# Mutating a minibinder against a Micromonospora GntR family regulator

Target, a GntR family transcriptional regulator: MPTPHYGQPRYRFIASDLRERIESGAIPPGSLLPTESALTAEYRTSRGTVRQAIAALRDDGLVATEHGRGTVAQMRSIDNPLPEGLEIETRQRTVAASTELARLFGVDVDTPLLERETIARRHEAVESVTRIYHLPTQVV

Starting binder, 86 residues: MKFKKVSEVSIKSGGYPITFIFKRDGDDLEVLIKLGDDYVLLFEAKAKGEPIEKLVEKIKFHIKLNLPEDVEIDDEFLLNQLKKIQ

Modelled complex:
Amino acid sequence: MPTPHYGQPRYRFIASDLRERIESGAIPPGSLLPTESALTAEYRTSRGTVRQAIAALRDDGLVATEHGRGTVAQMRSIDNPLPEGLEIETRQRTVAASTELARLFGVDVDTPLLERETIARRHEAVESVTRIYHLPTQVV
Amino acid sequence: MKFKKVSEVSIKSGGYPITFIFKRDGDDLEVLIKLGDDYVLLFEAKAKGEPIEKLVEKIKFHIKLNLPEDVEIDDEFLLNQLKKIQ
């Protein structure tokens, strides 16, 4: 039976591989990482090693723990440049519900909605735009 | 906004009722995804000269970026819908 090959500490390899998946968009910003159980199976390693890899990513600001949800890949920031050729710009704001959005949410036109806009560009040319809308959290 | 071809379809995924509205006018592609009562996602892209498979990849990237992970949308479903409005 062949033994596993060791070229570096396993947690560093796993952290480096997960970093590449996050930075390339294979694990999108704002999404959950695979569970610790899934990662132990994928990398054929212990839970302790996976936790150590995730801790390294957290220390670098690439993931965060969301209480009750798990480990979330961070939204890319100005300080986390994307792979060559792709630029992502994200902003959040409050907008007035259009007629179509008001109908879809079952609210009045001009009802405030939270909008997160993501623009993907290559060489200054816009490839795609995504806007996600949701009702504001009732705080106050 | 005026769109010449429109397709609307509803499915269920990850316990969510999901409504897709696919709209195309020549080069302009818009995909609206309503996830229950909680979220509406609007995807926009230029479709001219793009293989349909690449448009599917872009839509899936934005779904993964913005929607809960238990929402899973089949590649074949997206392909079939984009073909209807091509």

The site centres on a target strand that pairs with the binder's fourth strand. Binder Val40, Leu42 and Glu44 form backbone hydrogen bonds with target Tyr133, Arg131 and Val129, respectively. Beside them, a target helix offers acidic Glu100 and a hydrophobic patch of Leu101, Leu104 and Phe105. The binder's first helix reaches target Arg116, Glu127, Ser128 and Thr130.

All structures and binding outcomes here are computed predictions, not measurements. Each trial mutates the current lead, the best binder so far, and is judged against it.

## Trial 1: Val40Phe

Problem: Is Val40Phe expected to raise or lower affinity?

Solution: It is expected to lower it greatly. Val40 nestles against target Leu101, Leu104 and Phe105 while its backbone pairs with Tyr133. The variant cannot be placed reliably, but the phenyl ring is plausibly too bulky to fit while the strands stay paired.

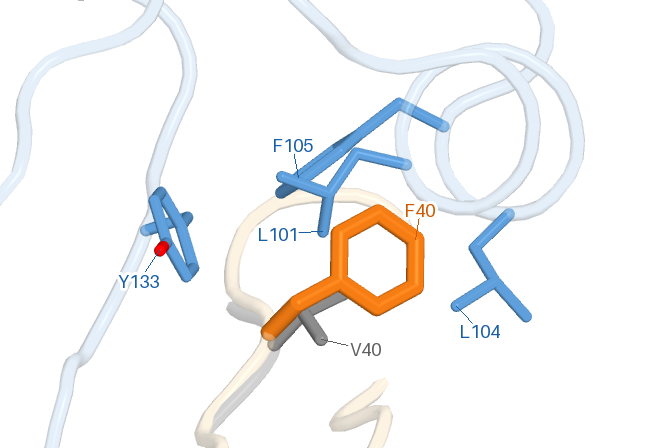
Val40Phe overlaid on the earlier pose, with the old side chain gray, the new one orange, and target Leu101, Leu104, Phe105 and Tyr133 blue. Throughout, dashed lines are the polar contacts of just the one model drawn; a bond that most other predictions lack is treated as absent in the text.

## Trial 2: Phe43Arg

Problem: What is the predicted binding consequence of Phe43Arg?

Solution: Reduced binding is predicted. Phe43, on the pairing strand, rests against target Ser128. With arginine, no dependable binding arrangement emerges. Replacing a nonpolar ring with a flexible, charged side chain may disrupt local packing.

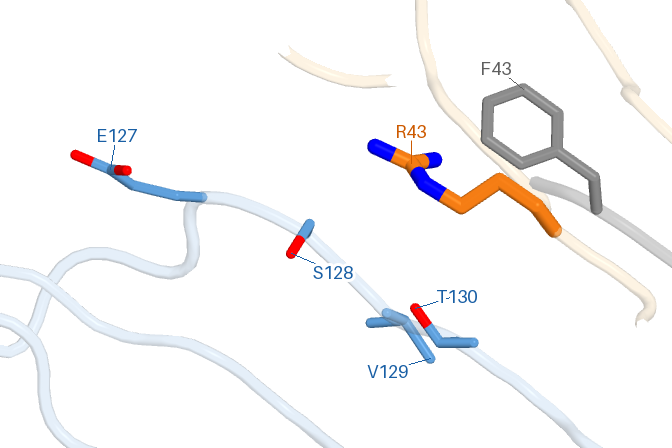
Phe43Arg with target Glu127, Ser128, Val129 and Thr130.

## Trial 3: Leu42Arg

Problem: Is the modelled effect of Leu42Arg on affinity enhancing, neutral or detrimental?

Solution: Enhancing, in the model. Leu42 contributes only a backbone hydrogen bond to target Arg131. Arginine keeps it and adds a salt bridge to target Glu100 and a hydrogen bond to target Tyr133. Its long, positive side chain apparently reaches polar partners that leucine cannot use. This variant becomes the current lead.

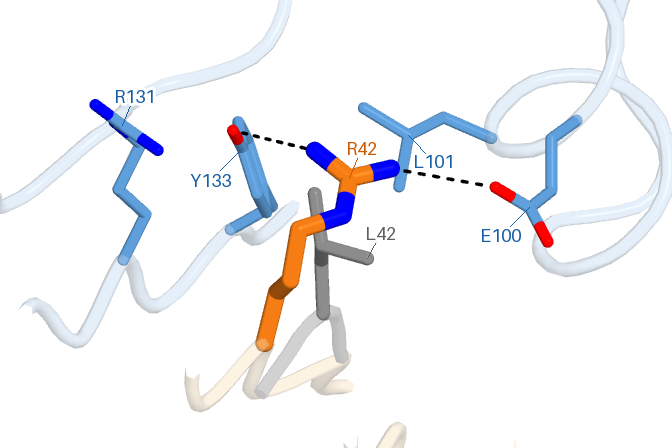
Leu42Arg with target Glu100, Leu101, Arg131 and Tyr133.

## Trial 4: Lys64Arg

Problem: Is Lys64Arg expected to strengthen or weaken binding?

Solution: It is expected to do neither. Lys64, on the first helix, only grazes target Asn80, and arginine finds no lasting partner. Exchanging positive side chains at this fringe seems to matter little, and the current lead stays.

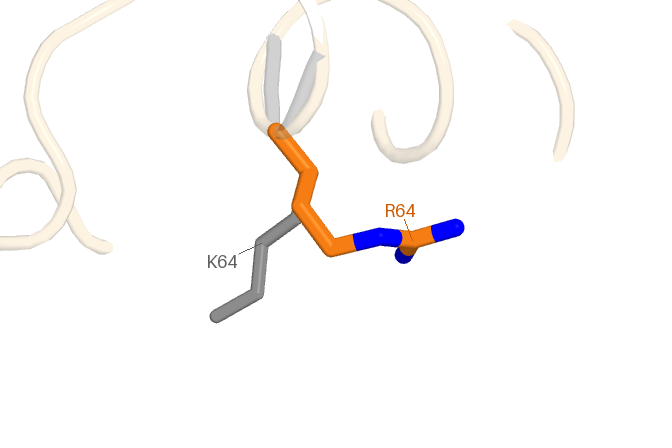
Lys64Arg, with no target residue near enough to draw.

## Trial 5: Arg42Pro/Glu44Gln

Problem: How would you summarise predicted binding for Arg42Pro/Glu44Gln?

Solution: Predicted binding is greatly reduced. In the current lead, both residues pair with the target backbone and form salt bridges, Arg42 with target Glu100 and Glu44 with target Arg131. The variant has no trustworthy placement. Proline lacks a backbone amide hydrogen and could break the strand pairing, although this trial cannot separate the two mutations.

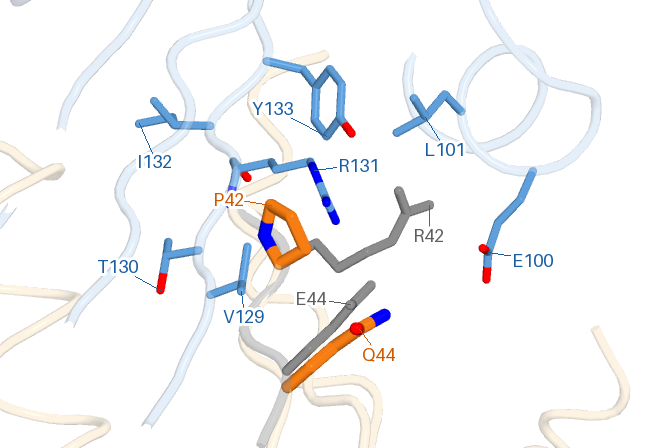
Arg42Pro/Glu44Gln overlaid on the earlier pose, with target Glu100, Val129, Arg131 and Tyr133.

## Trial 6: Val40Ile

Problem: Would you classify Val40Ile as enhancing, neutral or detrimental to computed affinity?

Solution: It is computed to be neutral. Isoleucine keeps valine's contacts with target Leu101, Leu104 and Phe105, and the backbone bond to Tyr133. Both side chains are beta-branched and suit a strand. The patch seems to tolerate one extra carbon, though not a phenyl ring. Valine stays.

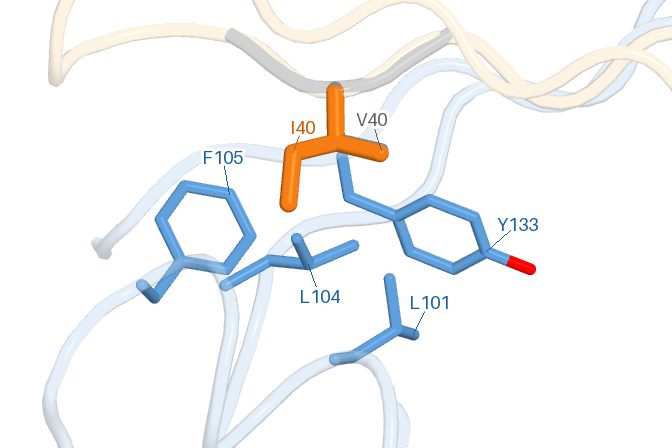
Val40Ile with target Leu101, Leu104, Phe105 and Tyr133.

## Trial 7: Tyr39Phe

Problem: Is Tyr39Phe expected to enhance or reduce affinity?

Solution: It is expected to reduce it. At this fourth-strand position, either ring lies against target Ile132 and His134. Losing the hydroxyl is the only chemical change, and the contacts do not explain its cost.

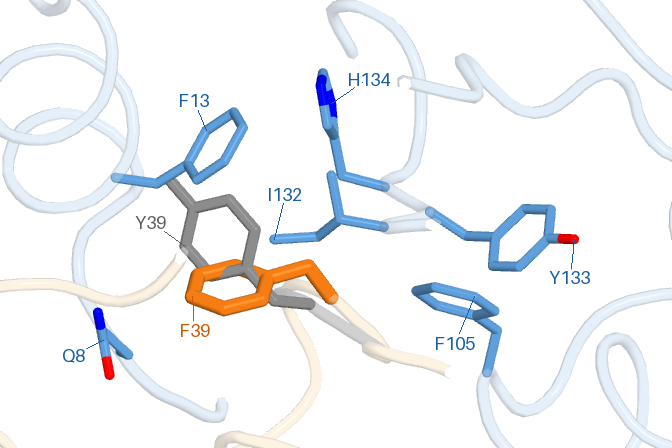
Tyr39Phe with target Phe105, Ile132, Tyr133 and His134.

## Trial 8: Lys58Arg

Problem: What does Lys58Arg mean for predicted binding?

Solution: Weaker binding is predicted. Lys58, on the first helix, forms a salt bridge with target Glu127 in the starting design but simply leans against it in the current lead. Arginine makes both kinds of contact, so the loss is unexplained. An added salt bridge does not guarantee a better design.

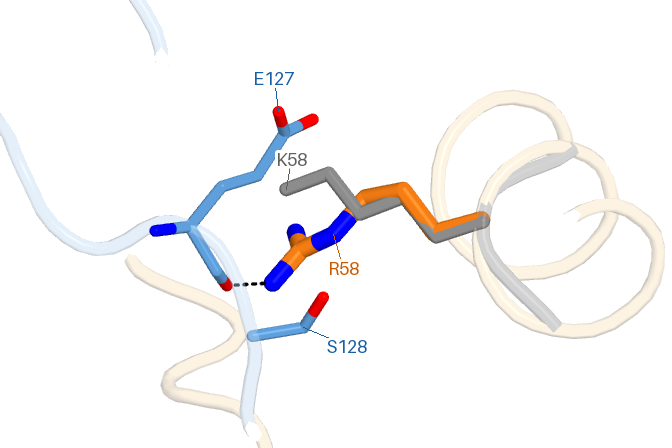
Lys58Arg with target Glu127 and Ser128.

## Trial 9: His62Leu

Problem: Is His62Leu enhancing, neutral or detrimental for modelled affinity?

Solution: It is modelled as detrimental. From the first helix, His62 hydrogen-bonds to target Ser128 and Thr130 and sits against the latter. Leucine still touches Thr130 but cannot bond to these polar residues, a likely reason for the decline. Elsewhere, binder Arg42 loses its salt bridge to target Glu100 and approaches the target's like-charged Arg131. Binder Phe43 and Phe61 also lose contact with target Ser128 and Leu82, respectively.

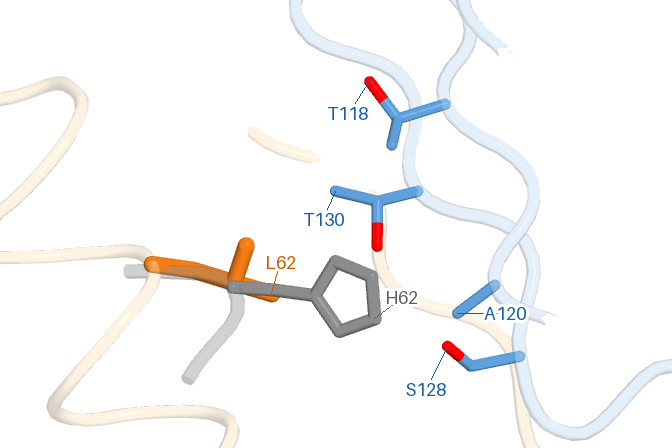
His62Leu with target Thr118, Ala120, Ser128 and Thr130.

## Trial 10: Glu44Gln/Asp70Asn

Problem: Is Glu44Gln/Asp70Asn expected to raise or lower affinity?

Solution: It is expected to raise it. Gln44 keeps the backbone bond to target Val129 and trades glutamate's salt bridge with target Arg131 for a hydrogen bond. Binder position 70, in a loop, has no persistent target contact before or after. Removing two negative charges may improve the overall electrostatics, but the contacts give no clear reason, and neither mutation can be credited alone. Both enter the current lead.

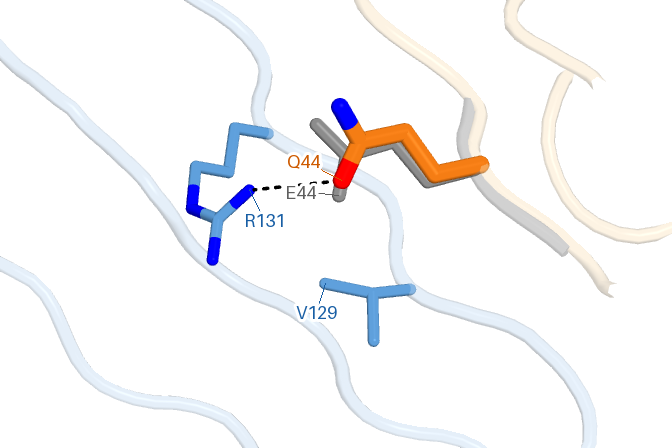
Glu44Gln with target Val129 and Arg131.

## Trial 11: Phe61Leu

Problem: What binding consequence is predicted for Phe61Leu?

Solution: A large reduction is predicted. Phe61, on the first helix, presses into a hydrophobic cluster of target Leu82, Pro83, Leu86 and Ile88. Leucine merely brushes three of these and misses Pro83, suggesting that it is too small to cover the patch. New contacts from binder His62 to target Ser128 and Val129, and from binder Leu65 to target Ile88, do not compensate. Binder Arg42 also loses its hydrogen bond to target Tyr133.

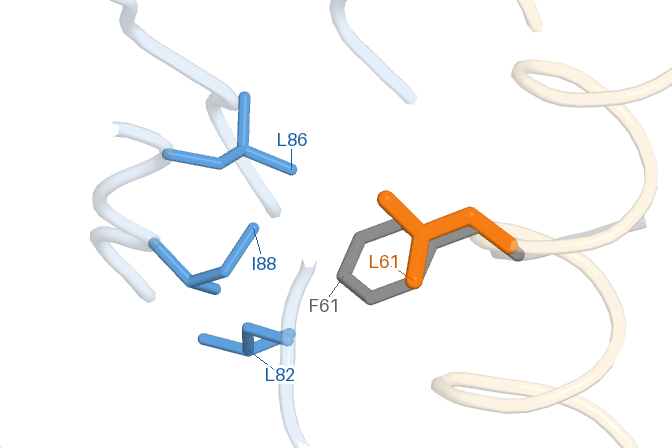
Phe61Leu with target Leu82, Leu86 and Ile88.

## Trial 12: Lys64Arg

Problem: On the current lead, is Lys64Arg enhancing, neutral or detrimental to predicted affinity?

Solution: The prediction is again neutral. Lys64 now has no stable partner, while arginine gains a hydrogen bond, involving backbone, with target Arg76. This contact with a target loop apparently adds little, and lysine stays.

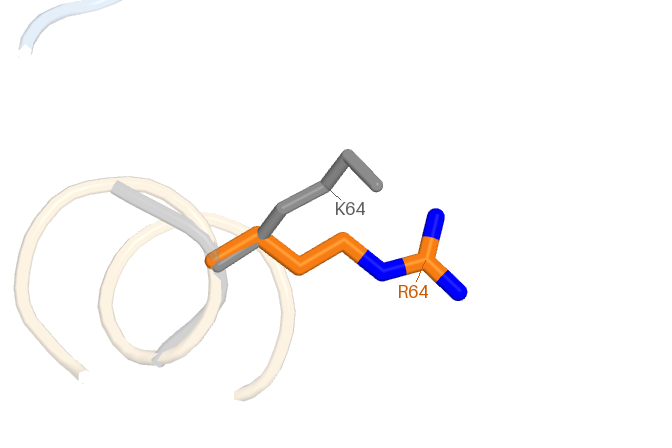
Lys64Arg, with no target residue within drawing range.

## Trial 13: Phe61Leu/Glu69Ser

Problem: Is Phe61Leu/Glu69Ser expected to strengthen or weaken binding?

Solution: It is expected to weaken it sharply. Leu61 only skims target Leu82 and Leu86, and binder His62 and Leu65 gain the same contacts as in trial 11. In a binder loop, Ser69 lightly touches target Glu23, where Glu69 has no regular partner. Since Phe61Leu alone causes a large loss, it probably accounts for this one too.

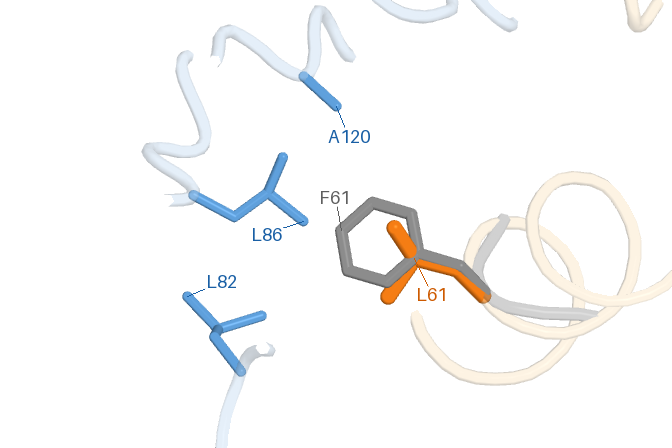
Phe61Leu with target Leu82, Leu86 and Ala120.

## Trial 14: Tyr16Trp

Problem: How would you summarise the effect of Tyr16Trp on computed binding?

Solution: Computed binding is essentially unaltered. Neither ring at this second-strand position engages the target consistently, which may explain the indifference, although the binder's modelled placement shifts. The current lead keeps tyrosine.

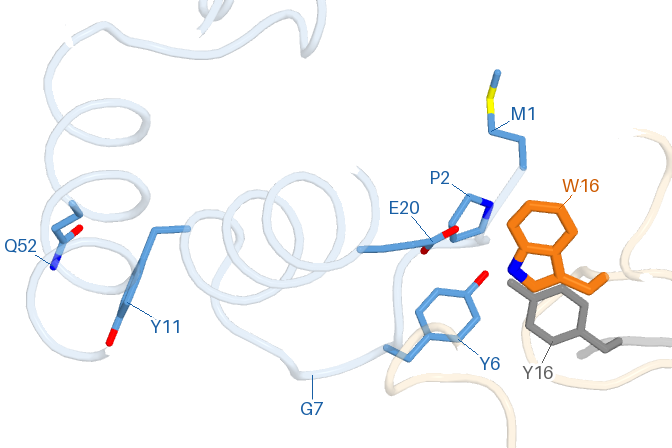
Tyr16Trp with target Met1, Pro2, Tyr6, Gly7, Tyr11, Glu20 and Gln52.

## Trial 15: Lys58Ile

Problem: Would you classify Lys58Ile as enhancing, neutral or detrimental to modelled affinity?

Solution: Detrimental, in the model. Isoleucine lies against target Glu127, as lysine does, but offers no positive charge to that acidic neighbour. Charge cannot be the whole explanation, because arginine also fares worse. Lysine's particular combination of shape, flexibility and charge may be what suits this spot.

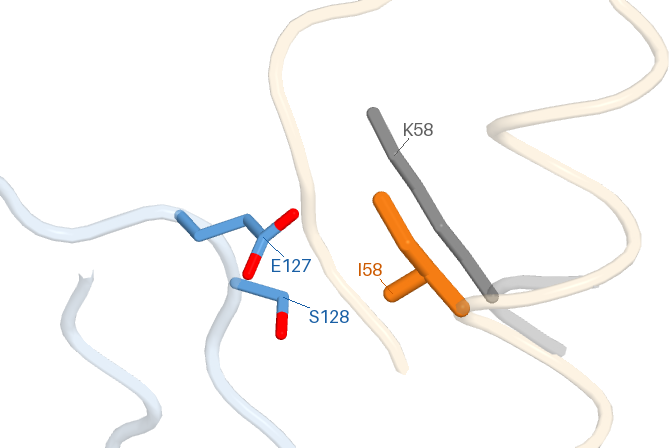
Lys58Ile with target Glu127 and Ser128.

## Trial 16: Tyr39His

Problem: Is Tyr39His expected to enhance or reduce affinity?

Solution: It is expected to reduce it greatly. Histidine retains tyrosine's contacts with target Ile132 and His134 and adds target Pro28, so contacts alone do not account for the drop. Together with Tyr39Phe, the result suggests that both the six-membered ring and its hydroxyl matter.

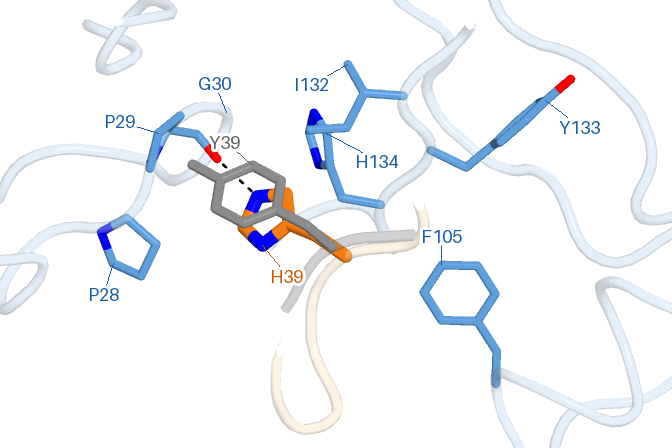
Tyr39His with target Pro28, Ile132 and His134.

## Trial 17: Lys46Pro

Problem: What is the predicted binding consequence of Lys46Pro?

Solution: Enhanced binding is predicted. Binder position 46 lies on the fourth strand, beyond the residues that pair with the target. Lysine and proline both make only glancing contact with target Glu127, which leaves the gain unexplained. Proline might stiffen the backbone here without sacrificing a bond to the target. This variant becomes the current lead.

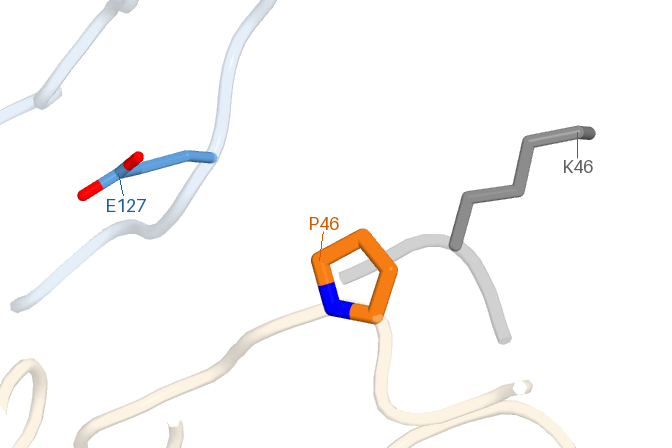
Lys46Pro with target Glu127.

## The resulting design: Leu42Arg/Glu44Gln/Lys46Pro/Asp70Asn

Best design overall: MKFKKVSEVSIKSGGYPITFIFKRDGDDLEVLIKLGDDYVLRFQAPAKGEPIEKLVEKIKFHIKLNLPENVEIDDEFLLNQLKKIQ

It is predicted to bind far better than the starting design, and its interface is modelled with confidence.

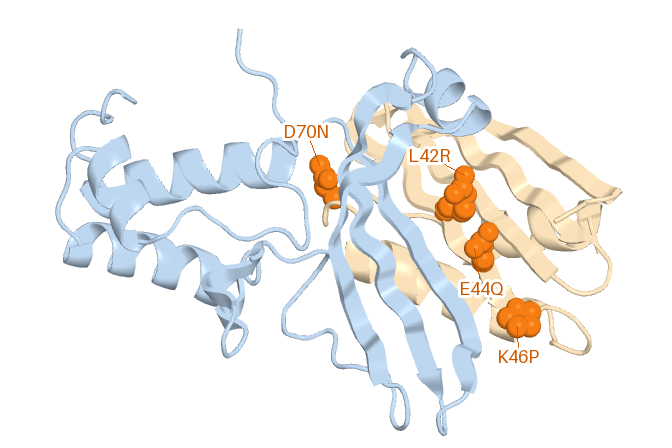
The whole final complex, with the target pale blue, the binder pale orange and the side chains of Leu42Arg/Glu44Gln/Lys46Pro/Asp70Asn as orange spheres.

## What this target wants from a binder

The predictions favor a strand that pairs with target Tyr133, Arg131 and Val129 through binder positions 40, 42 and 44. Position 40 calls for valine or isoleucine against the target's hydrophobic helix patch, and position 39 for tyrosine. Arginine is preferred to leucine at 42, although its side-chain bonds to target Glu100 and Tyr133 are absent from the final model, making them an uncertain explanation. Binder Gln44 and Asn70 are favored as a pair, and proline is favored at 46.

On the binder's first helix, the predictions favor Phe61 to cover the hydrophobic cluster around target Leu86, His62 to hydrogen-bond with target Ser128 and Thr130, and Lys58 beside target Glu127. The mutations tried at binder positions 16 and 64 make little difference.

The predictions argue most strongly against a bulky ring at binder position 40, the smaller leucine at 61, histidine at 39 and, probably, proline within the paired stretch at 42. They also disfavor phenylalanine at 39, arginine at 43, arginine or isoleucine at 58, and leucine in place of the polar side chain at 62.